The binder covers a patch of beta strands and adjoining loops on an Ig-like domain of mouse natural cytotoxicity triggering receptor 1, a surface that mixes exposed phenylalanines with polar and charged side chains. Nothing here is measured: the structures and the effects on binding are all computational predictions.

Target sequence: KPSIMVTNGNSVNIWCQGAQSASEYQLYFEGSFFALERPKPSRSMNKVRFFISQMTSHTAGIYTCFYQSGELWSKSSNPLKLVVT

Starting design, a 93-residue helical minibinder: SSLLEAVDALQEELLAHFRPQALAQVDFLLDQDRDDEEILVQIRLAGDGYRDYLIRRLRRAFDGRIDEARVRRRYARFRDDLIRAVRRKLAAQ

Co-folded model of the target and the binder:
């Protein structure tokens, strides 16, 4: 799995790529809901951005995302491991 | 000191980390032109997820030897305080 090394205290953007028709994206941290984003209906987008204001030992770990298209949820993304130095 | 004090201390550390992240998320959502009601819903959802993560983290750290009801009561007080802070922040906009 790719890993991203982050200096303690830095902000991080996590991009979740899904589908053009996706109505909602959900980001999970260590198996628990972390955040959701909804693409604006007026924009044609196949990805969204999630923001972590400060990466610390408490936000380092495994992130995954899902997106909803119609009534169906995608399988989880490949896990993204964020580490702090 | 006692097991109870150790669990409380780790819970407080995890909650102290979450609070500024939640408030920064409010700023991020405002920058994305989300309205107050949507922001409150999203913060409540993130809080529920963090509560579940916190309980798992505490159970792992203490080999399952935690007073989960106490953890949930302490979380509920934290959540109420956080929501009040979020509402104040939104009202200041």
């Amino acid at each position: 799995k790719p890993s991203i090394m982050v200096t303690n205290g830095n902000s991080v953007n996590i991009w979740c790529q899904g589908a053009q028709s996706a109505s909602e994206y959900q980001l999970y941290f260590e198996g628990s809901f972390f955040a959701l984003e909804r693409p604006k209906p007026s924009r044609s987008m196949n990805k969204v951005r999630f923001f972590i204001s400060q990466m610390t030992s408490h936000t380092a770990g495994i992130y995954t995302c899902f997106y909803q298209s119609g009534e169906l949820w995608s399988k989880s993304s490949n896990p993204l491991k964020l580490v702090v130095t | 000191s006692s097991l109870l004090e150790a669990v409380d201390a780790l819970q407080e550390e995890l909650l102290a980390h979450f609070r500024p992240q939640a408030l920064a998320q409010v700023d991020f959502l405002l920058d994305q032109d989300r309205d107050d009601e949507e922001i409150l819903v999203q913060i409540r959802l993130a809080g529920d997820g963090y509560r579940d993560y916190l309980i798992r983290r505490l159970r792992r750290a203490f080999d399952g030897r935690i007073d989960e009801a106490r953890v949930r009561r302490r979380y509920a007080r934290f959540r109420d305080d956080l929501i009040r802070a979020v509402r104040r922040k939104l009202a200041a906009q």

The binder's first helix runs from target H58 past S53 to F51 and R49. A connecting loop meets target E37, R38 and K40, and the second helix returns across target L36 and F33 to F29, E30 and S32. Each round mutates the current lead, meaning the best design so far.

## Round 1: L29K and G49L

Binder L29, in helix 1, only grazes target E37, while G49, in helix 2, lies lightly against target S32 and F33. With both mutated, computed binding goes down sharply. The variant has no reliable binding pose. Leucine may need room that glycine does not, though the two mutations cannot be separated here.

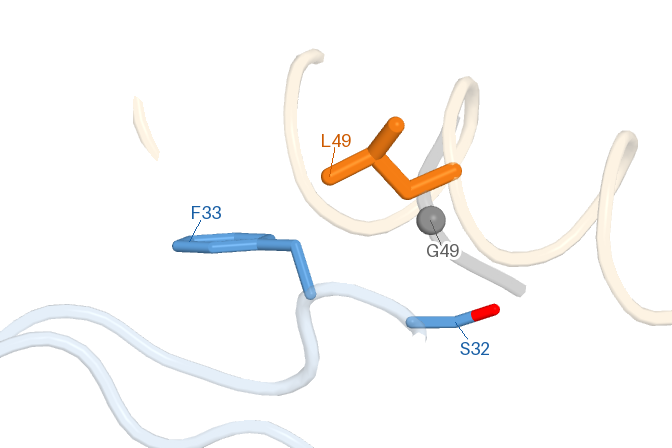
G49L beside target S32 and F33, with the old side chain in gray, the new one in orange and target residues in blue. Only one of the repeated predictions is pictured each time, with dashes for its possible hydrogen bonds; the description keeps to bonds found in a majority of the models.

## Round 2: G49L and R57N

The same leucine replaces the glycine facing target S32 and F33, now paired with a mutation of binder R57, which brushes target H58. Again computed binding goes far down, and the complex cannot be modelled with confidence. As the shared mutation, G49L is the natural suspect.

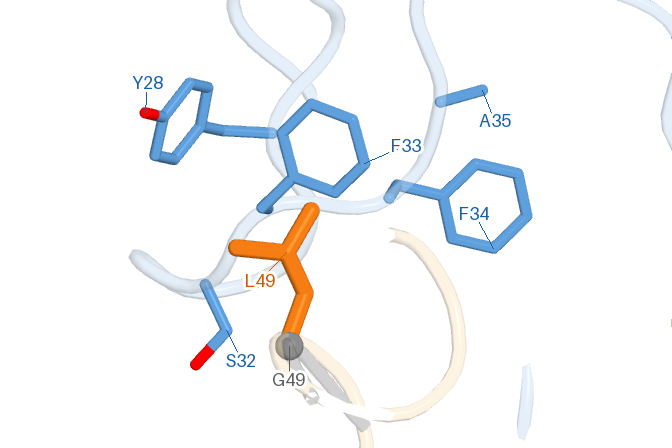
G49L overlaid on the lead's pose, near target S32, F33 and F34.

## Round 3: Q42K and L45F

These neighbors on helix 2 both make packing contacts, Q42 with target L36 and L45 with target F33. The pair sends computed binding steeply down, leaving no trustworthy pose to inspect. The new charge, the larger ring or both could be responsible.

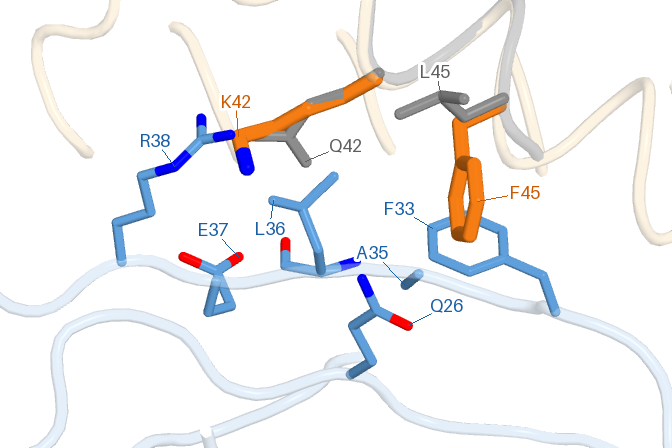
L45F and Q42K overlaid on the lead's pose, near target F33, L36, E37 and R38.

## Round 4: A46L and G49S

In helix 2, A46 makes marginal contact with target F33 and F34, as G49 does with target S32 and F33. Computed binding goes down. The new L46 packs against target F34, and S49 both rests on target F33 and hydrogen-bonds to its backbone. These added contacts do not explain the loss, but extra bulk may keep the helix from settling close to the strand.

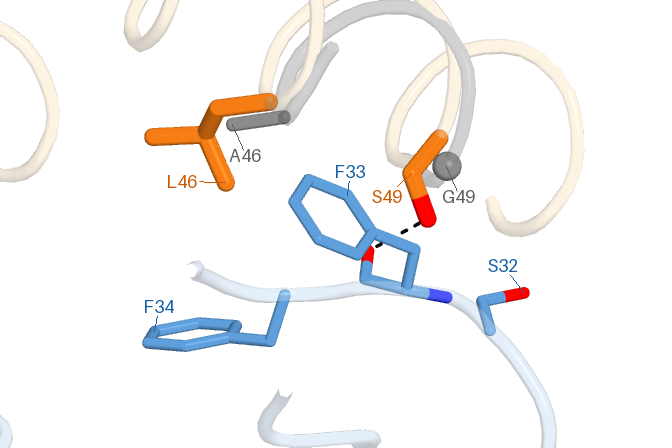
G49S and A46L with target S32, F33 and F34.

## Round 5: F28D and Q32E

Binder F28, in helix 1, lies against target R49 and F51, and Q32 just reaches target K40 and R49. Making both acidic takes computed binding a long way down, with no dependable pose. Acids might seem a good match for these basic neighbors, but they probably cannot replace an aromatic ring packed against arginine and phenylalanine.

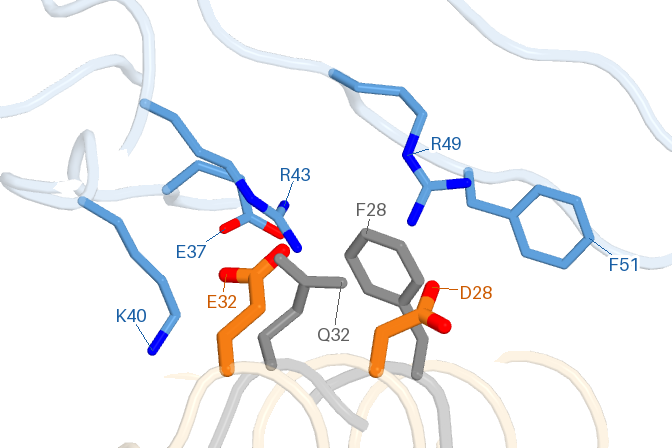
F28D and Q32E near target K40, R49 and F51.

## Round 6: G49D

The binder glycine that skims target S32 and F33 becomes aspartate. This alone drives computed binding sharply down, and no convincing pose emerges. Position 49 is therefore sensitive in its own right. A likely reason is that aspartate brings both bulk and a water-loving charge into a tight space.

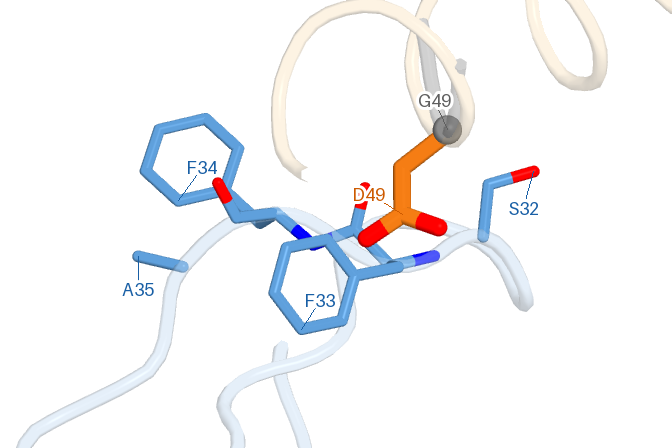
G49D overlaid on the lead's pose, beside target S32, F33, F34 and A35.

## Round 7: E13K and Q42M

Binder E13, in helix 1, hydrogen-bonds to target H58 and packs against it, while Q42 sits on target L36. Computed binding goes down by a wide margin, and the binder's placement becomes uncertain. Lysine cannot accept a hydrogen bond from histidine as glutamate can, which may matter, but the methionine could also contribute.

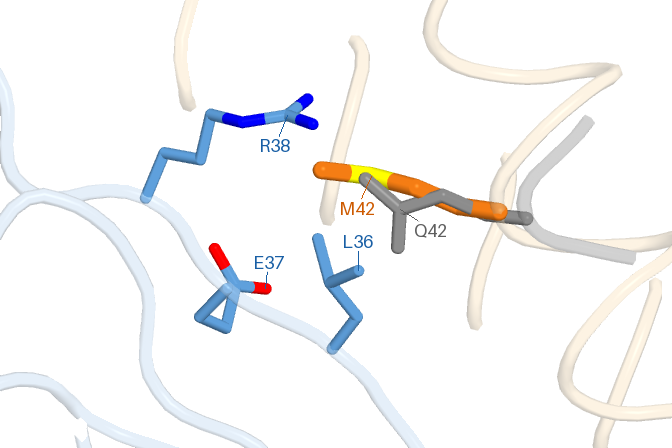
Q42M with target L36, E37 and R38.

## Round 8: Q32E and G49V

Both original residues touch the target only lightly, Q32 at target K40 and R49, and G49 at target S32 and F33. Here computed binding goes down heavily, without a reliable pose. Branched valine would fit the idea of crowding at binder position 49, although Q32E has not been tested alone.

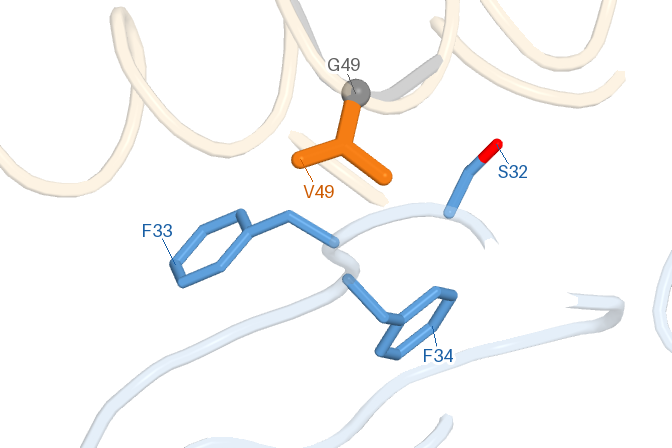
G49V overlaid on the lead's pose, next to target S32, F33 and F34.

## Round 9: Q42R

Arginine replaces the helix 2 glutamine that rests on target L36. Computed binding goes up, and Q42R is carried forward in the current lead.

R42 keeps the packing against target L36, hydrogen-bonds to that residue's backbone and forms a salt bridge with target E37. These gains appear to outweigh the nearby positive charge of target R38 and the loss of binder R34's own bridge to E37. Arginine's broad, hydrogen-bonding tip may suit the site especially well, but the earlier lysine and methionine each came with a second mutation, so the comparison is imperfect.

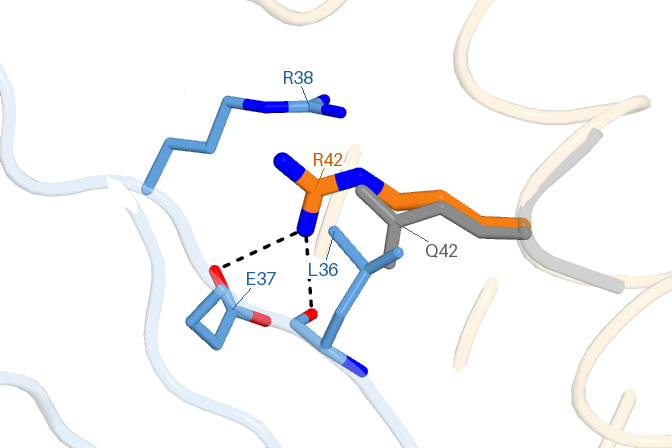
Q42R with target L36, E37 and R38.

## Round 10: E13I and D33S

Binder E13 hydrogen-bonds to target H58. The loop residue D33, which pairs with target K40 in the starting design, has no stable contact in the current lead. The two mutations bring computed binding far down, and no pose is credible. Both variants that remove E13 fare poorly, suggesting that its hydrogen bond matters, though neither isolates it.

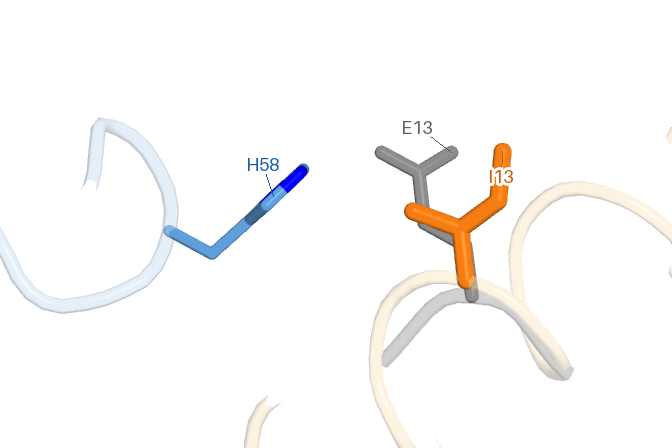
E13I beside target H58.

## Round 11: H17S and A24G

Two helix 1 residues shrink: H17, which packs against target T56 and H58, and A24, which grazes target F51 and S53. Together they move computed binding up, and both join the current lead.

S17 retains the packing and adds a hydrogen bond to target T56, while G24 stays in light contact. Elsewhere, binder P20 now packs against target Q54, the backbone of Q21 bonds to target S53, and R34 regains its bridge to target E37. Binder Y53 loses its backbone bond to target S32. Smaller side chains may let helix 1 sit closer, but neither mutation can be credited alone.

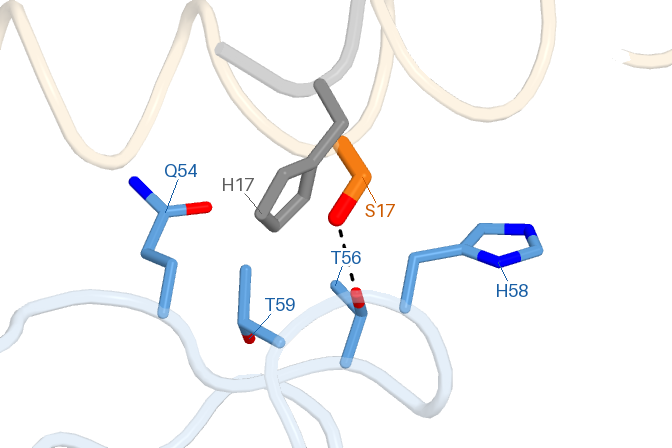
H17S among target Q54, T56, H58 and T59.

## Round 12: P20Q and V41Y

Binder P20, within helix 1, leans on target Q54, whereas V41 in helix 2 has no lasting contact. Computed binding goes up with this pair, so the current lead takes on both.

Q20 hydrogen-bonds to target Q54 and, through its own backbone, to target S53. Y41 merely brushes target L36 and R38. Binder Q21 trades its backbone bond for side-chain bonds to target S53 and the F51 backbone, binder Y53 recovers its bond to target S32, and S17 lets go of target T56. Replacing a mid-helix proline plausibly improves the helix while adding a polar partner, although the tyrosine may help too.

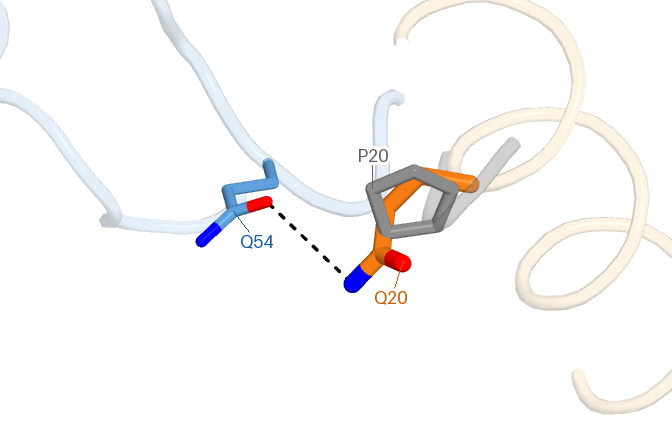
P20Q beside target Q54.

## Round 13: Y53R and L54M

In helix 2, Y53 packs against target F29 and E30, and its backbone bonds to target S32. Its neighbor L54 makes no consistent contact. This time computed binding goes down.

R53 lies against target F29 and S32 and bonds to the backbones of target S32 and F33, while M54 stays out of the interface. Binder R57 gains a bond to target H58, and Q21 shifts toward target Q54 and T59, losing contacts with target F34, F51 and S53. So mixed an exchange offers no clear cause.

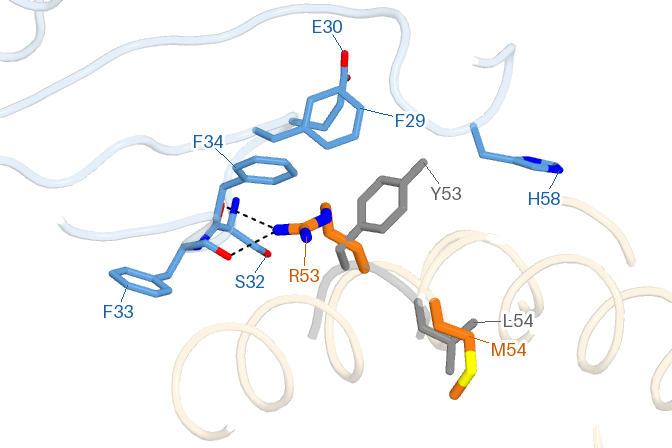
Y53R and L54M near target F29, E30, S32 and F33.

## Round 14: Y50F and Y53R

The tyrosine on target F29 and E30 again becomes arginine, and binder Y50, at the edge of target F33, loses its hydroxyl. Computed binding holds about level, and the current lead stays.

F50 remains peripheral. R53 packs as in round 13 and bonds to the backbones of target F29, S32 and F33, which may compensate for the missing ring. Binder Q21 also shifts as before, so that shift and Y53R seem insufficient to explain the previous drop. L54M may be the cost there, or Y50F may offset one here.

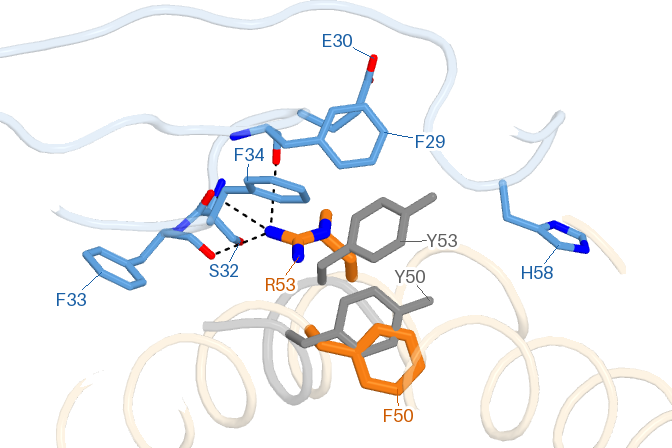
Y53R and Y50F near target F29, E30, S32 and F33.

## Round 15: G49N and D52K

Binder G49 and D52, about a turn apart in helix 2, both graze target S32, and G49 also reaches target F33. Computed binding goes down steeply, with no well-defined pose. D52K may contribute, but every variant that gives position 49 a side chain does worse than its parent, consistent with a lack of space.

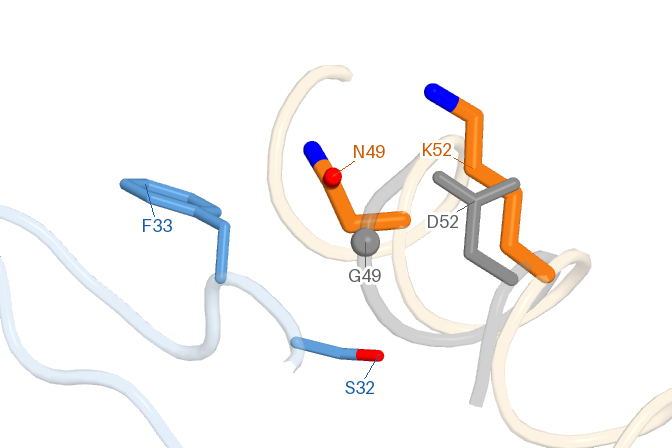
G49N and D52K with target S32 and F33.

## Round 16: L45K and A85S

Binder L45 rests on target F33, while A85, in helix 3, has no regular contact with the target. There is little change in computed binding, and neither mutation is kept. K45 packs against target F33 and L36, and S85 remains uninvolved. The hydrocarbon stem of lysine can probably stand in for leucine.

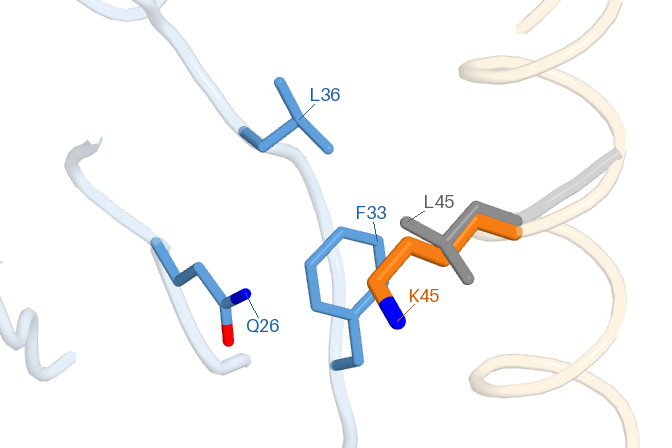
L45K with target Q26, F33 and L36.

## Round 17: S17L and L45Y

Larger side chains replace binder S17, against target H58, and L45, against target F33. They push computed binding far down.

L17 still meets target H58, and Y45 packs against target F33 and L36. Binder Q25 and D52 even gain hydrogen bonds to target E37 and S32, respectively, though R34 stops packing against target K40. The contacts do not account for so large a loss. Bulk at either site is a possibility, since position 17 shrinks in an improved variant and both variants with a ring at 45 fare badly.

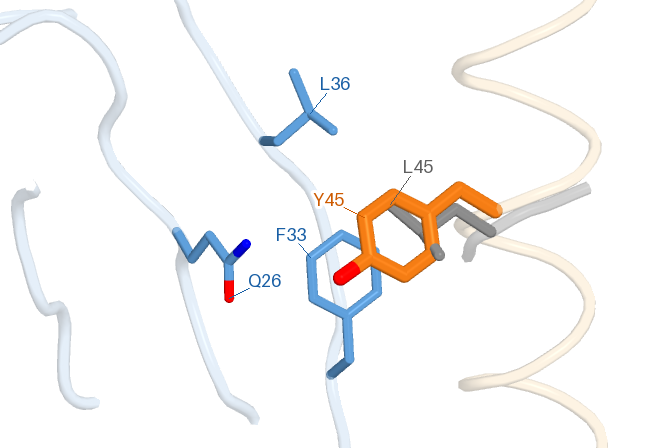
L45Y with target Q26, F33 and L36.

## Round 18: L45K

The binder leucine on target F33 now becomes lysine with no accompanying mutation. Computed binding is essentially unchanged, so the current lead keeps leucine. K45 again lies along target F33 and L36, supporting the idea that a flexible aliphatic stretch is enough here.

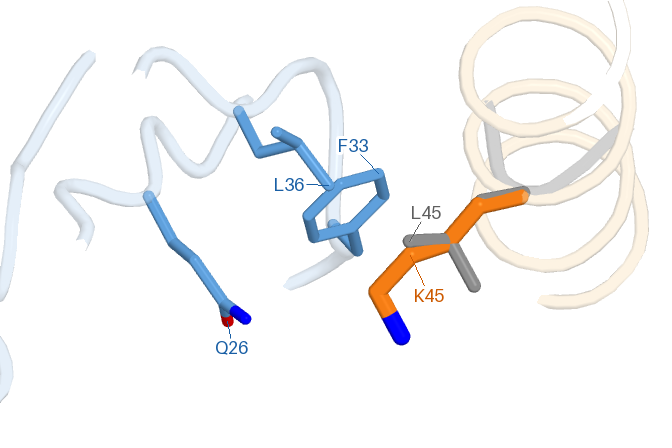
L45K beside target Q26, F33 and L36.

## Round 19: Q20M and G24D

Binder Q20 hydrogen-bonds to target Q54 and, by its backbone, to target S53, while G24 skims target F51 and S53. When both change, computed binding goes down.

M20 only packs against target Q54, and D24 touches and hydrogen-bonds to target S53. Binder Q21 exchanges its contacts with target F34 and F51 for ones with target Q54 and T59, and R34 loses its packing with target K40. Lost hydrogen bonds at position 20 or added bulk at 24 could each disturb this polar network.

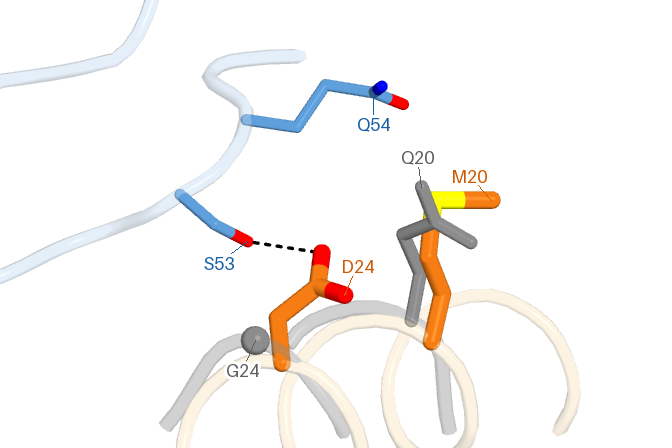
Q20M and G24D with target S53 and Q54.

## The resulting design

The best design overall is the lead from round 12, carrying H17S, P20Q, A24G, V41Y and Q42R. Its computed binding is far above that of the start, and its interface is predicted with confidence.

Final sequence: SSLLEAVDALQEELLASFRQQALGQVDFLLDQDRDDEEILYRIRLAGDGYRDYLIRRLRRAFDGRIDEARVRRRYARFRDDLIRAVRRKLAAQ

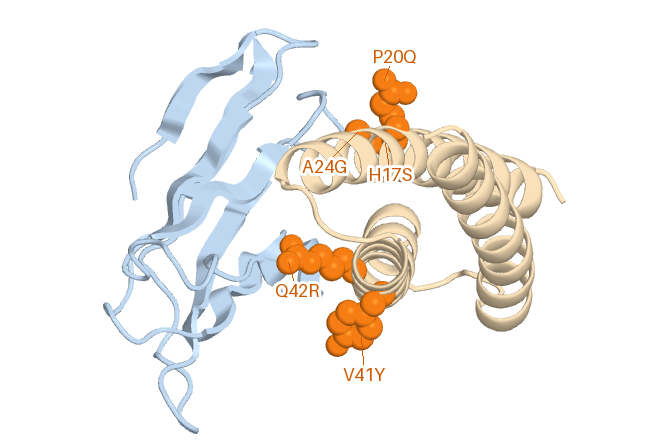
The final complex, with the target in pale blue, the binder in pale orange and side chains that differ from the start as orange spheres.

Along binder helix 1, the predictions favor glutamate at 13, leucine at 14 and a small serine at 17 around target H58. Glutamines at 20 and 21 supply hydrogen bonds to the target stretch from F51 to Q54, with glycine nearby at 24, and an aromatic ring at 28 covers target R49 and F51. These preferences rest on paired mutations or, for 14 and 21, on modelled contacts alone.

On helix 2, the clearest predicted preferences are arginine at 42, engaging target L36 and E37, and glycine at 49, facing target S32 and F33. Position 45 accepts leucine or lysine against target F33. Tyrosine at 53 covers target F29 and E30, with arginine comparable when accompanied by Y50F. Binder R34 and E38 hold target R38, and binder R56 bonds to target E30 and S32, although no round tests these three.

The predictions argue against any side chain at binder position 49, however minor the glycine's contacts look. More tentatively, they disfavor rings at 45, bulk at 17 or 24, and the removal of binder E13 or F28.